# Shaping a minibinder for a Kribbella inhibitor I9 domain

## The starting design

The starting design is a 65-residue minibinder modelled against an inhibitor I9 domain-containing protein from Kribbella, possibly a single domain of it.

Starting design: SIARRVRRVRRRRGLYSVSIYEESDDVYILYDRRRGRRQRFYADALEELEDEEDIYRFIRWTLGL

Target: MGWIRCGLFAAGLLIVASCTTGTGSSPSAPPSAVPDVRVIVTLAGDFRPEGELGDQARRAQRTAIRAAQDAVLAELPAAGVQVNRRYDAVPQLALSVDATALDLLRRSPRVAAVQEDTAQSQSG

Predicted starting complex, target first:
């Protein structure tokens, strides 16, 4: 009778044995908690290159881009997101995000695409 | 100048078929001769962009690359 359940065996997380548990050495440290995945988010919407627009439509589109950026950012938990760049004339955001925020972006109907930004360095 | 910054990004990112011309009044044209695509843009779209990566993304978005 002795399996108390292996349910407990849920501990199949023995990988716990991965054992980080601090046998004084546990350097198999968990990943960093800061938002470290850099992404370029392309916003959903009918956005066109500005040269295809008259002056009034161009200004309206920039306003719509900012509103769309604000709407996407409002869906994300602030703690898991850092805004690296907002663009005025293109419907994109450069963000650093954690895994939770990345999943939310990939599922959001306000987001047309998420591309991981593999820039070698932030030159500059 | 905006044209110089765009040409530097063109050279460094290998966009050899792309040219930039000043049309007038803070208006520029990007032209991709390989695809025959021409697109106008306005100087203020780039005024706040200092990083070459930002300019590179702008060029690609504008020309549909």

The binder's strand 3 lies against target P49, E50 and G51. In helix 2, binder D44 forms a salt bridge with target R62, while binder E48 sits near target D88. Helix 3 covers target I40, Y87 and V90, and its W61 rests among target F47, R48, V90 and P91.

All structures and outcomes here come from computation, not measurement. Each variant is compared with the parent sequence, meaning the best design so far. Substitutions are always in the binder, and target residues are labelled as such.

## Helices 2 and 3 and the neighboring strand

What does E53I do in helix 3?

Result: It is expected to help, and it joins the parent sequence. E53 holds a negative charge near target D117, whereas isoleucine only grazes target A119. Binder W61 also gains packing against target P49. With so little contact from I53 itself, relief of repulsion is a likely explanation.

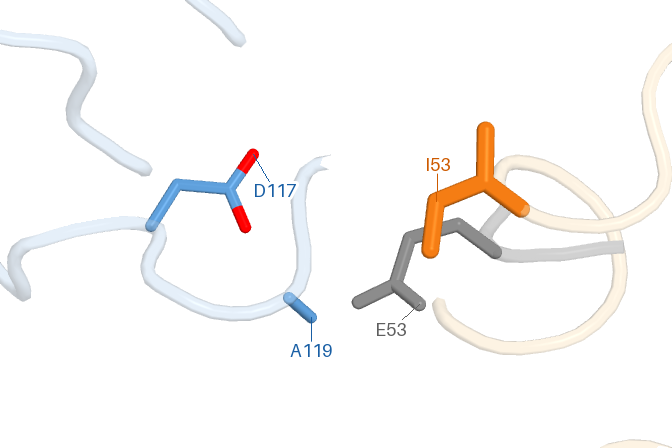
E53I beside target D117 and A119, with the old side chain gray, the new one orange and target residues blue. In every panel, a dashed line is a polar contact in that particular model; some don't hold up in repeat predictions, and the text doesn't count them.

How do D44E in helix 2 and D54I in helix 3 fare together?

Result: The pair is expected to hurt and is dropped. Though still acidic, E44 loses the salt bridge to target R62. I54 packs against target Y87 and Q92 but cannot keep aspartate's hydrogen bond to the tyrosine. The binder shifts, and strand 3 loses contacts with target P49, E50 and G51.

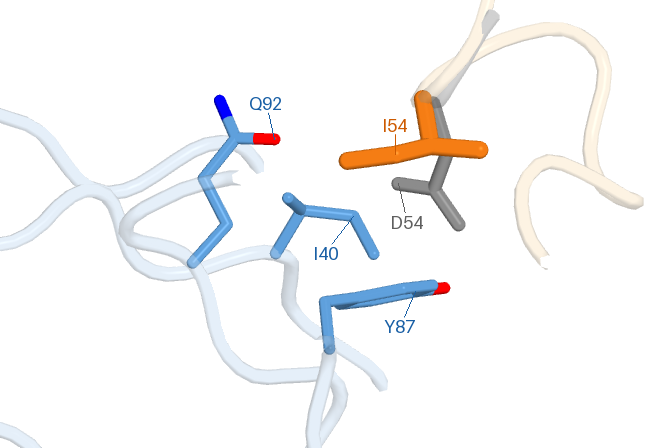
D54I near target I40, Y87 and Q92, with the old binder overlaid on the new pose.

What follows from R40M in strand 3, E48L in helix 2 and I53V in helix 3?

Result: Together they are expected to hurt, so the parent stands. M40 keeps the backbone hydrogen bond with target G51. L48 removes a like charge near target D88 but loses a backbone hydrogen bond to target R85, and V53 makes no lasting contact. The individual effects cannot be separated.

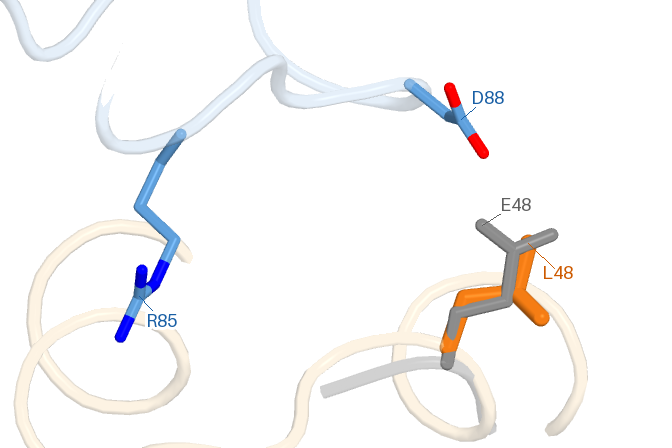
E48L with target R85 and D88.

What if R40S accompanies R57K and W61Q in helix 3?

Result: This variant is expected to hurt greatly and is discarded. In the parent, R40 bonds to the backbone of target G51, R57 engages target I40, Y87 and D117, and W61 covers a largely nonpolar patch. The variant cannot be placed reliably, so loss of the large ring is only one possible cause.

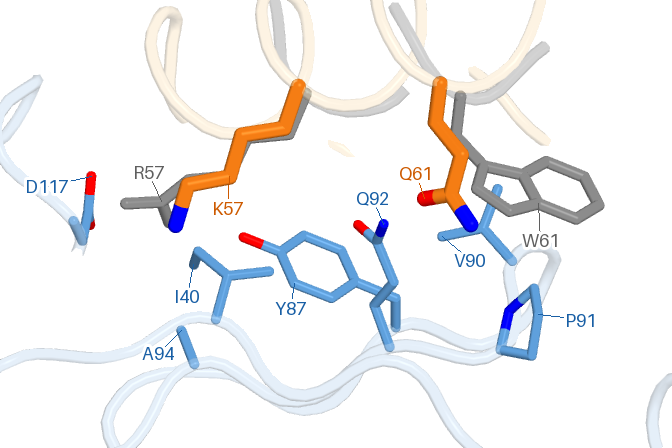
W61Q and R57K overlaid on the earlier pose, near target I40, Y87, V90, P91 and D117.

How does the design respond to Q39I in strand 3 with A45R in helix 2?

Result: These are expected to hurt badly, and neither is kept. Q39 packs against target P49 and hydrogen-bonds to target E52, which an isoleucine side chain cannot do. A45 brushes target E50, R62 and A89, where arginine might bring crowding or repulsion. No dependable model of the new complex emerges.

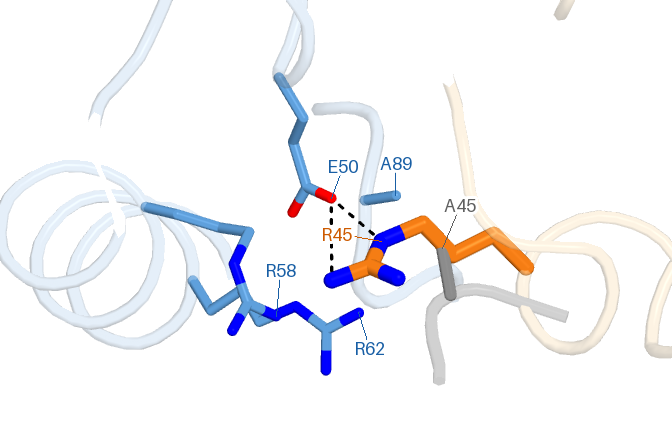
A45R among target E50, R58, R62 and A89.

## Positions across the three helices

What does E48Q do by itself?

Result: It is expected to make little difference, and the parent is unchanged. Glutamine removes the negative charge beside target D88 and packs against that residue, but the backbone hydrogen bond to target R85 disappears. Gain and loss may cancel.

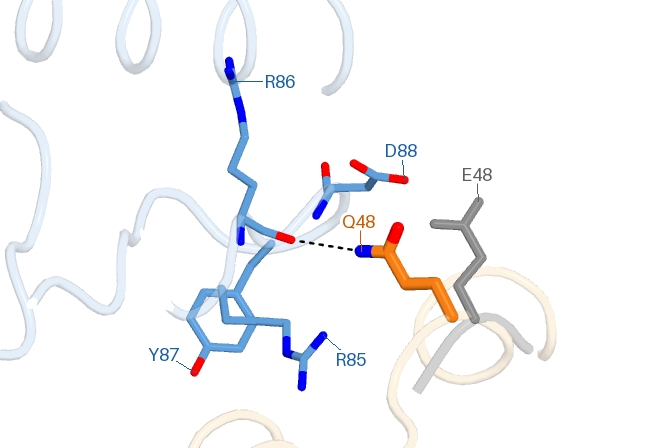
E48Q alongside target R85, R86, Y87 and D88.

What about R13H in helix 1?

Result: The substitution is expected to hurt and is left behind. Arginine only skims target A119, and histidine has no consistent partner on the target. Such sparse contacts do not explain the outcome.

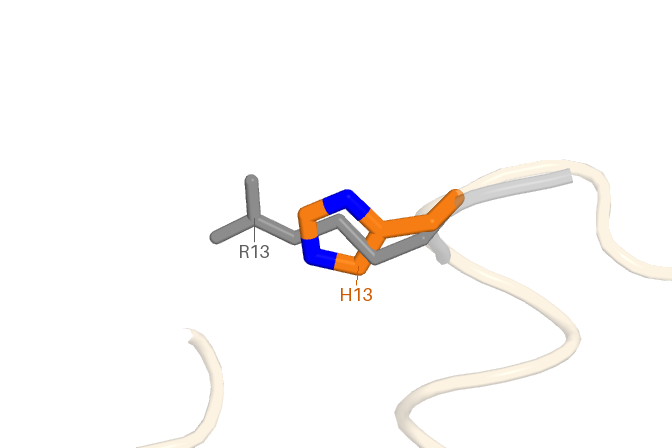
R13H, with the old binder overlaid on the new pose and no target residue near enough to draw.

What happens with A45N in helix 2?

Result: It is expected to hurt severely, so alanine stays. A45 lies lightly against target E50, R62 and A89, and with asparagine the binder's placement becomes uncertain. Both larger residues tried here accompany this uncertainty, suggesting limited room, though only asparagine is tested alone.

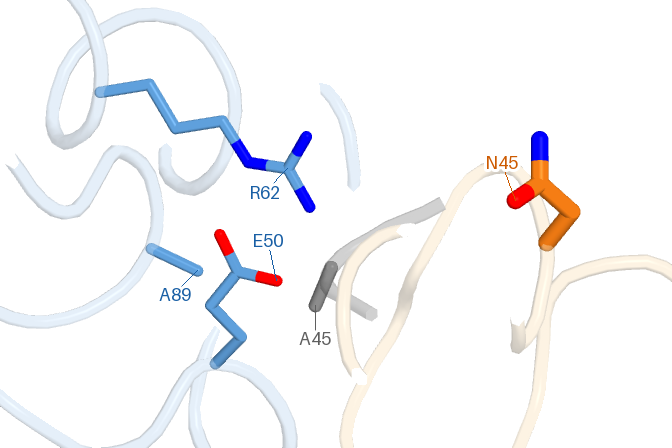
A45N overlaid on the earlier pose, beside target E50, R62 and A89.

How does E48Q fare when paired with R57A?

Result: The pair is expected to help, and both enter the parent sequence. A57 gives up arginine's hydrogen bond to target Y87 and salt bridge to target D117, but still contacts target I40, and its backbone bonds to target Q92. The binder shifts. Q48 now packs against target Y87 and D88, hydrogen-bonding to the latter and to the backbones of target R86 and D88. Binder E50 gains a salt bridge with target R85, and binder I53 reaches target I40.

Because E48Q alone is neutral, R57A appears to matter, either alone or with glutamine. A shorter side chain may let the binder settle differently.

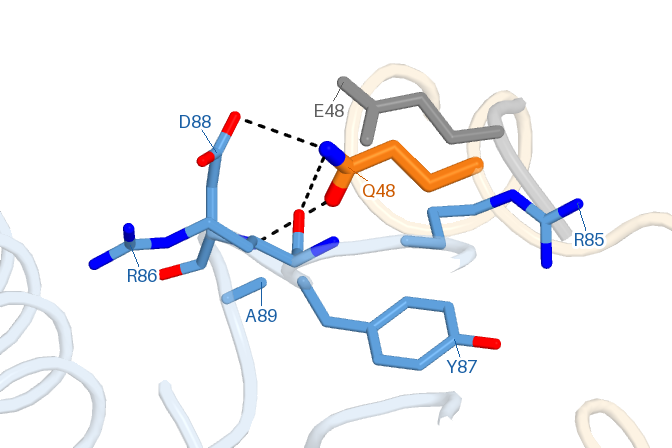
E48Q near target R86, Y87 and D88, with the old binder overlaid on the new pose.

What is the effect of W61V in helix 3?

Result: Valine is expected to hurt greatly, and tryptophan remains. W61 spreads across target F47, R48, P49, V90 and P91, while V61 packs only against target Q92. Binder R60 gains a hydrogen bond to target Q115, but binder D54 loses packing with target I40. The patch apparently needs a broad surface that a small nonpolar residue cannot supply.

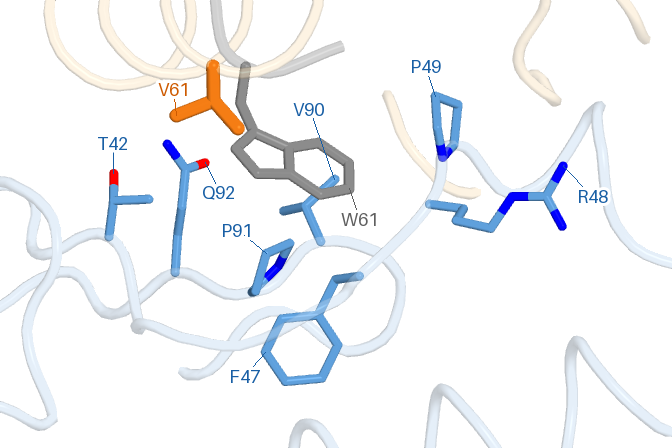
W61V with target F47, R48, P49, V90, P91 and Q92.

What does I53E do in the current parent?

Result: Restoring glutamate is expected to hurt, so isoleucine is retained. I53 now packs against target I40, E116 and D117. Glutamate keeps only the aspartate contact, bringing like charges together, and binder D54 loses its packing with target I40. This agrees with the earlier E53I comparison.

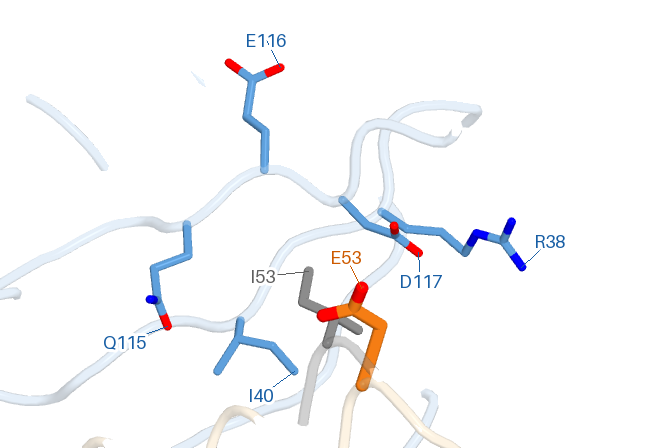
I53E near target I40, E116 and D117.

## Strand 3 and the stretch from helix 2 to helix 3

What comes of combining R40S and Q48M?

Result: The combination is expected to hurt substantially and is not adopted. S40 loses the backbone hydrogen bond with target G51. M48 merely brushes target R85, Y87 and D88, lacking the amide that plausibly suits glutamine to the backbone of target R86 and D88. Either loss could contribute.

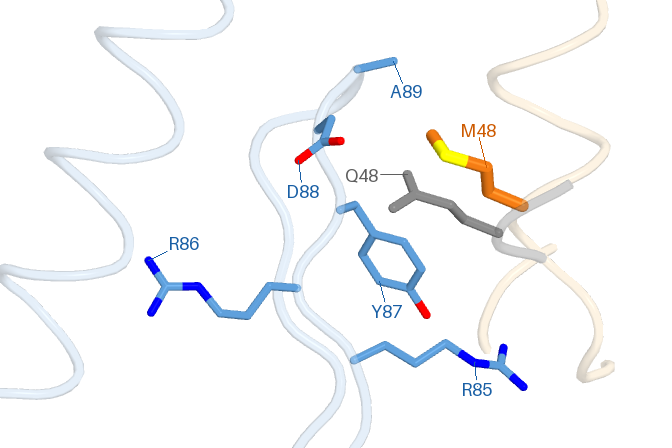
Q48M beside target R85, R86, Y87 and D88.

How do R40T, the loop substitution E50A, and A57D act together?

Result: They are expected to hurt a great deal, leaving the parent as it is. T40 preserves the backbone bond with target G51. A50 loses the salt bridge to target R85, although binder D51 forms one instead. D57 puts a charge against nonpolar target I40, which may be costly. Packing also disappears between binder I53 and target E116, and between binder D54 and target I40.

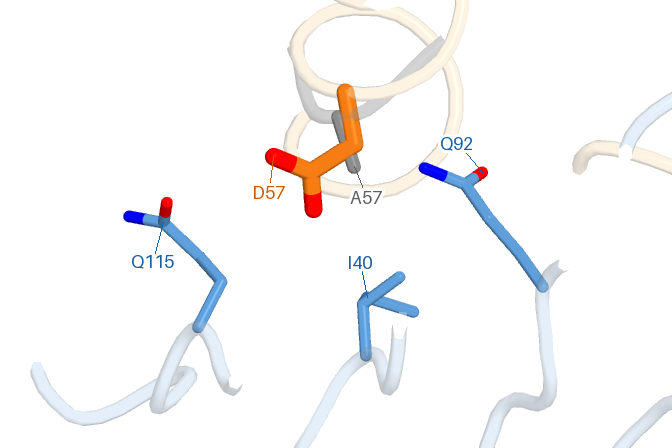
A57D with target I40, Q92 and Q115.

What happens when R40P and F41V in strand 3 join T62V in helix 3?

Result: This set is expected to help greatly, and all three pass into the parent sequence. P40 packs against target G51 in place of the backbone hydrogen bond. Position 41 has no persistent target contact before or after, and V62, like threonine, only grazes target P49 and V90. These contacts explain little. Proline's rigidity or altered packing inside the binder might contribute, but no substitution is isolated.

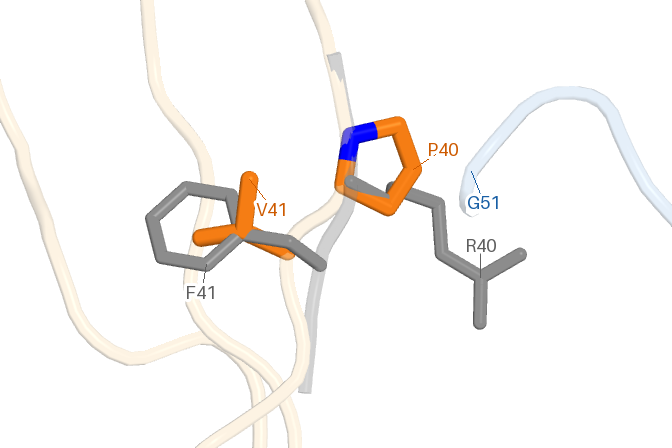
R40P and F41V with target G51.

What do I53H and W61D do to helix 3's side of the interface?

Result: They are expected to hurt severely and are set aside. In the parent, I53 lies against target I40 and D117, and W61 covers the patch around target F47 and V90. The variant has no trustworthy placement. Aspartate probably suits that patch poorly, consistent with the need for a broad side chain, but histidine may contribute too.

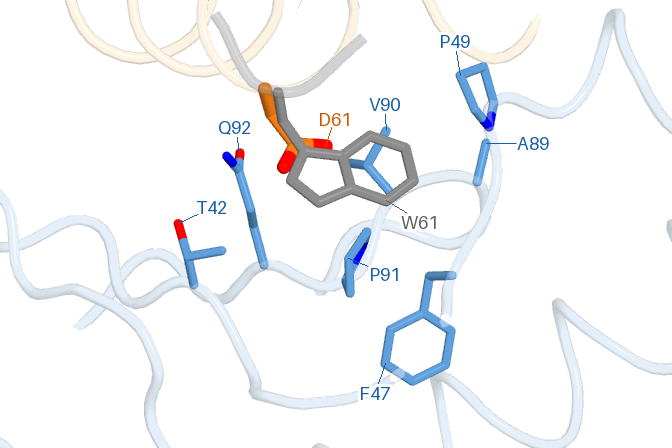
W61D among target F47, P49, V90 and P91.

How does a variant with Q39F, D51E in the loop and Y56G in helix 3 compare?

Result: It is expected to hurt markedly and is not carried forward. F39 loses glutamine's hydrogen bond to target E52 and close packing with target P49 and E52. Binder E51 keeps the salt bridge to target R38 but approaches the like-charged target D117. Position 56 skims target Q115 either way, though glycine may destabilize the helix.

Elsewhere, binder Q48 loses hydrogen bonds to target R85 and R86. A new backbone bond from binder P40 to target G51 and a salt bridge from binder D54 to target R85 apparently do not compensate.

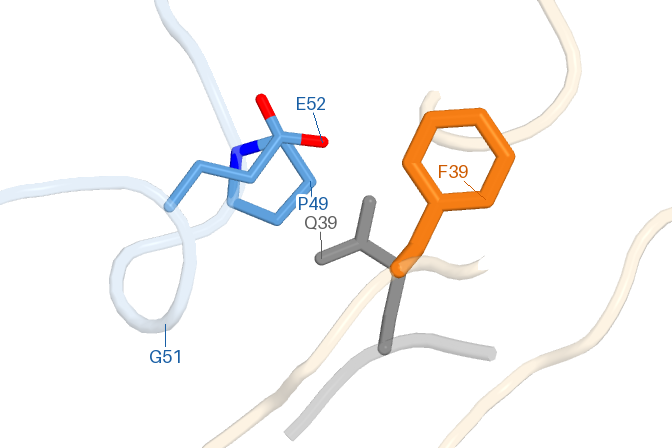
Q39F beside target P49, G51 and E52.

What is the combined effect of Y42E in strand 3, Q48N and I53Y?

Result: The three are expected to hurt greatly, and the parent holds. E42 loses tyrosine's packing against target E50 and R58 and its hydrogen bond to that arginine. The shorter N48 still reaches target R86 and Y87 but loses target R85 and D88. Binder Q39 also loses packing with target E52. Meanwhile, Y53 adds packing and hydrogen bonds at target Q115 and E116, and binder D51 and D54 gain salt bridges to target R85. New contacts in one region need not offset losses in another.

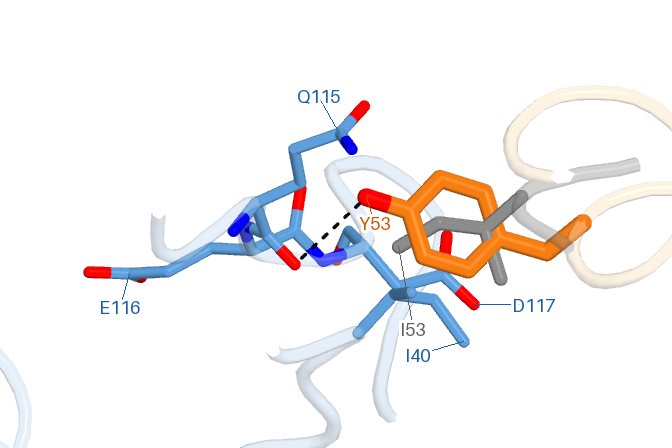
I53Y with target I40, Q115, E116 and D117.

What does F58I do in helix 3?

Result: Isoleucine is expected to hurt badly, so phenylalanine stays. F58 packs against target V90, while I58 contacts target Y87 as well. The contacts alone do not account for this outcome. The flat ring may fit better or support the binder's own fold.

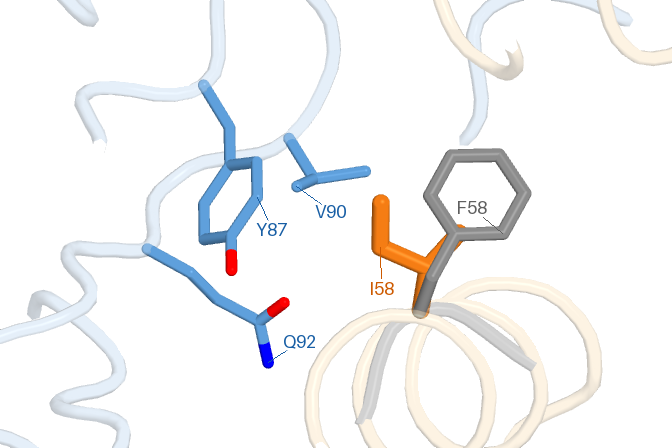
F58I near target Y87, V90 and Q92, with the old binder overlaid on the new pose.

## The whole interface

The best design overall carries R40P, F41V, E48Q, E53I, R57A and T62V. Together these are expected to help greatly relative to the start, and the interface is predicted with confidence.

Final design: SIARRVRRVRRRRGLYSVSIYEESDDVYILYDRRRGRRQPVYADALEQLEDEIDIYAFIRWVLGL

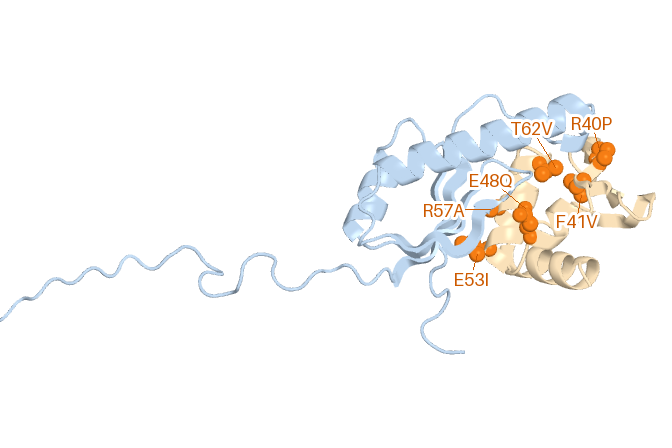
The final complex, with the target pale blue, the binder pale orange and side chains that differ from the start as orange spheres.

On helix 3, the predictions favor aromatic rings: W61 over target F47, R48, P49, V90 and P91, and F58 against target V90. Near target I40 they favor nonpolar I53 and small A57, with binder D54 hydrogen-bonding to target Y87.

Around this patch, the favored design is more polar. Binder Q48, in the company of A57, bonds to target R85, R86 and D88. The binder's acidic D44, E50 and D51 pair with target R62, R85 and R38, respectively. On strand 3, Q39 offers an amide to target E52, and Y42 offers a ring and a hydrogen bond to target R58. Binder P40, V41 and V62 are supported only as a set.

The predictions argue against a negative charge at binder position 53, a smaller side chain at 61, isoleucine at 58, a larger side chain at 45 and, for unclear reasons, histidine at 13. Less certainly, because the substitutions come in combinations, they disfavor aspartate at 57 and giving up the hydrogen bonds of binder Q39, Y42, Q48 or D54.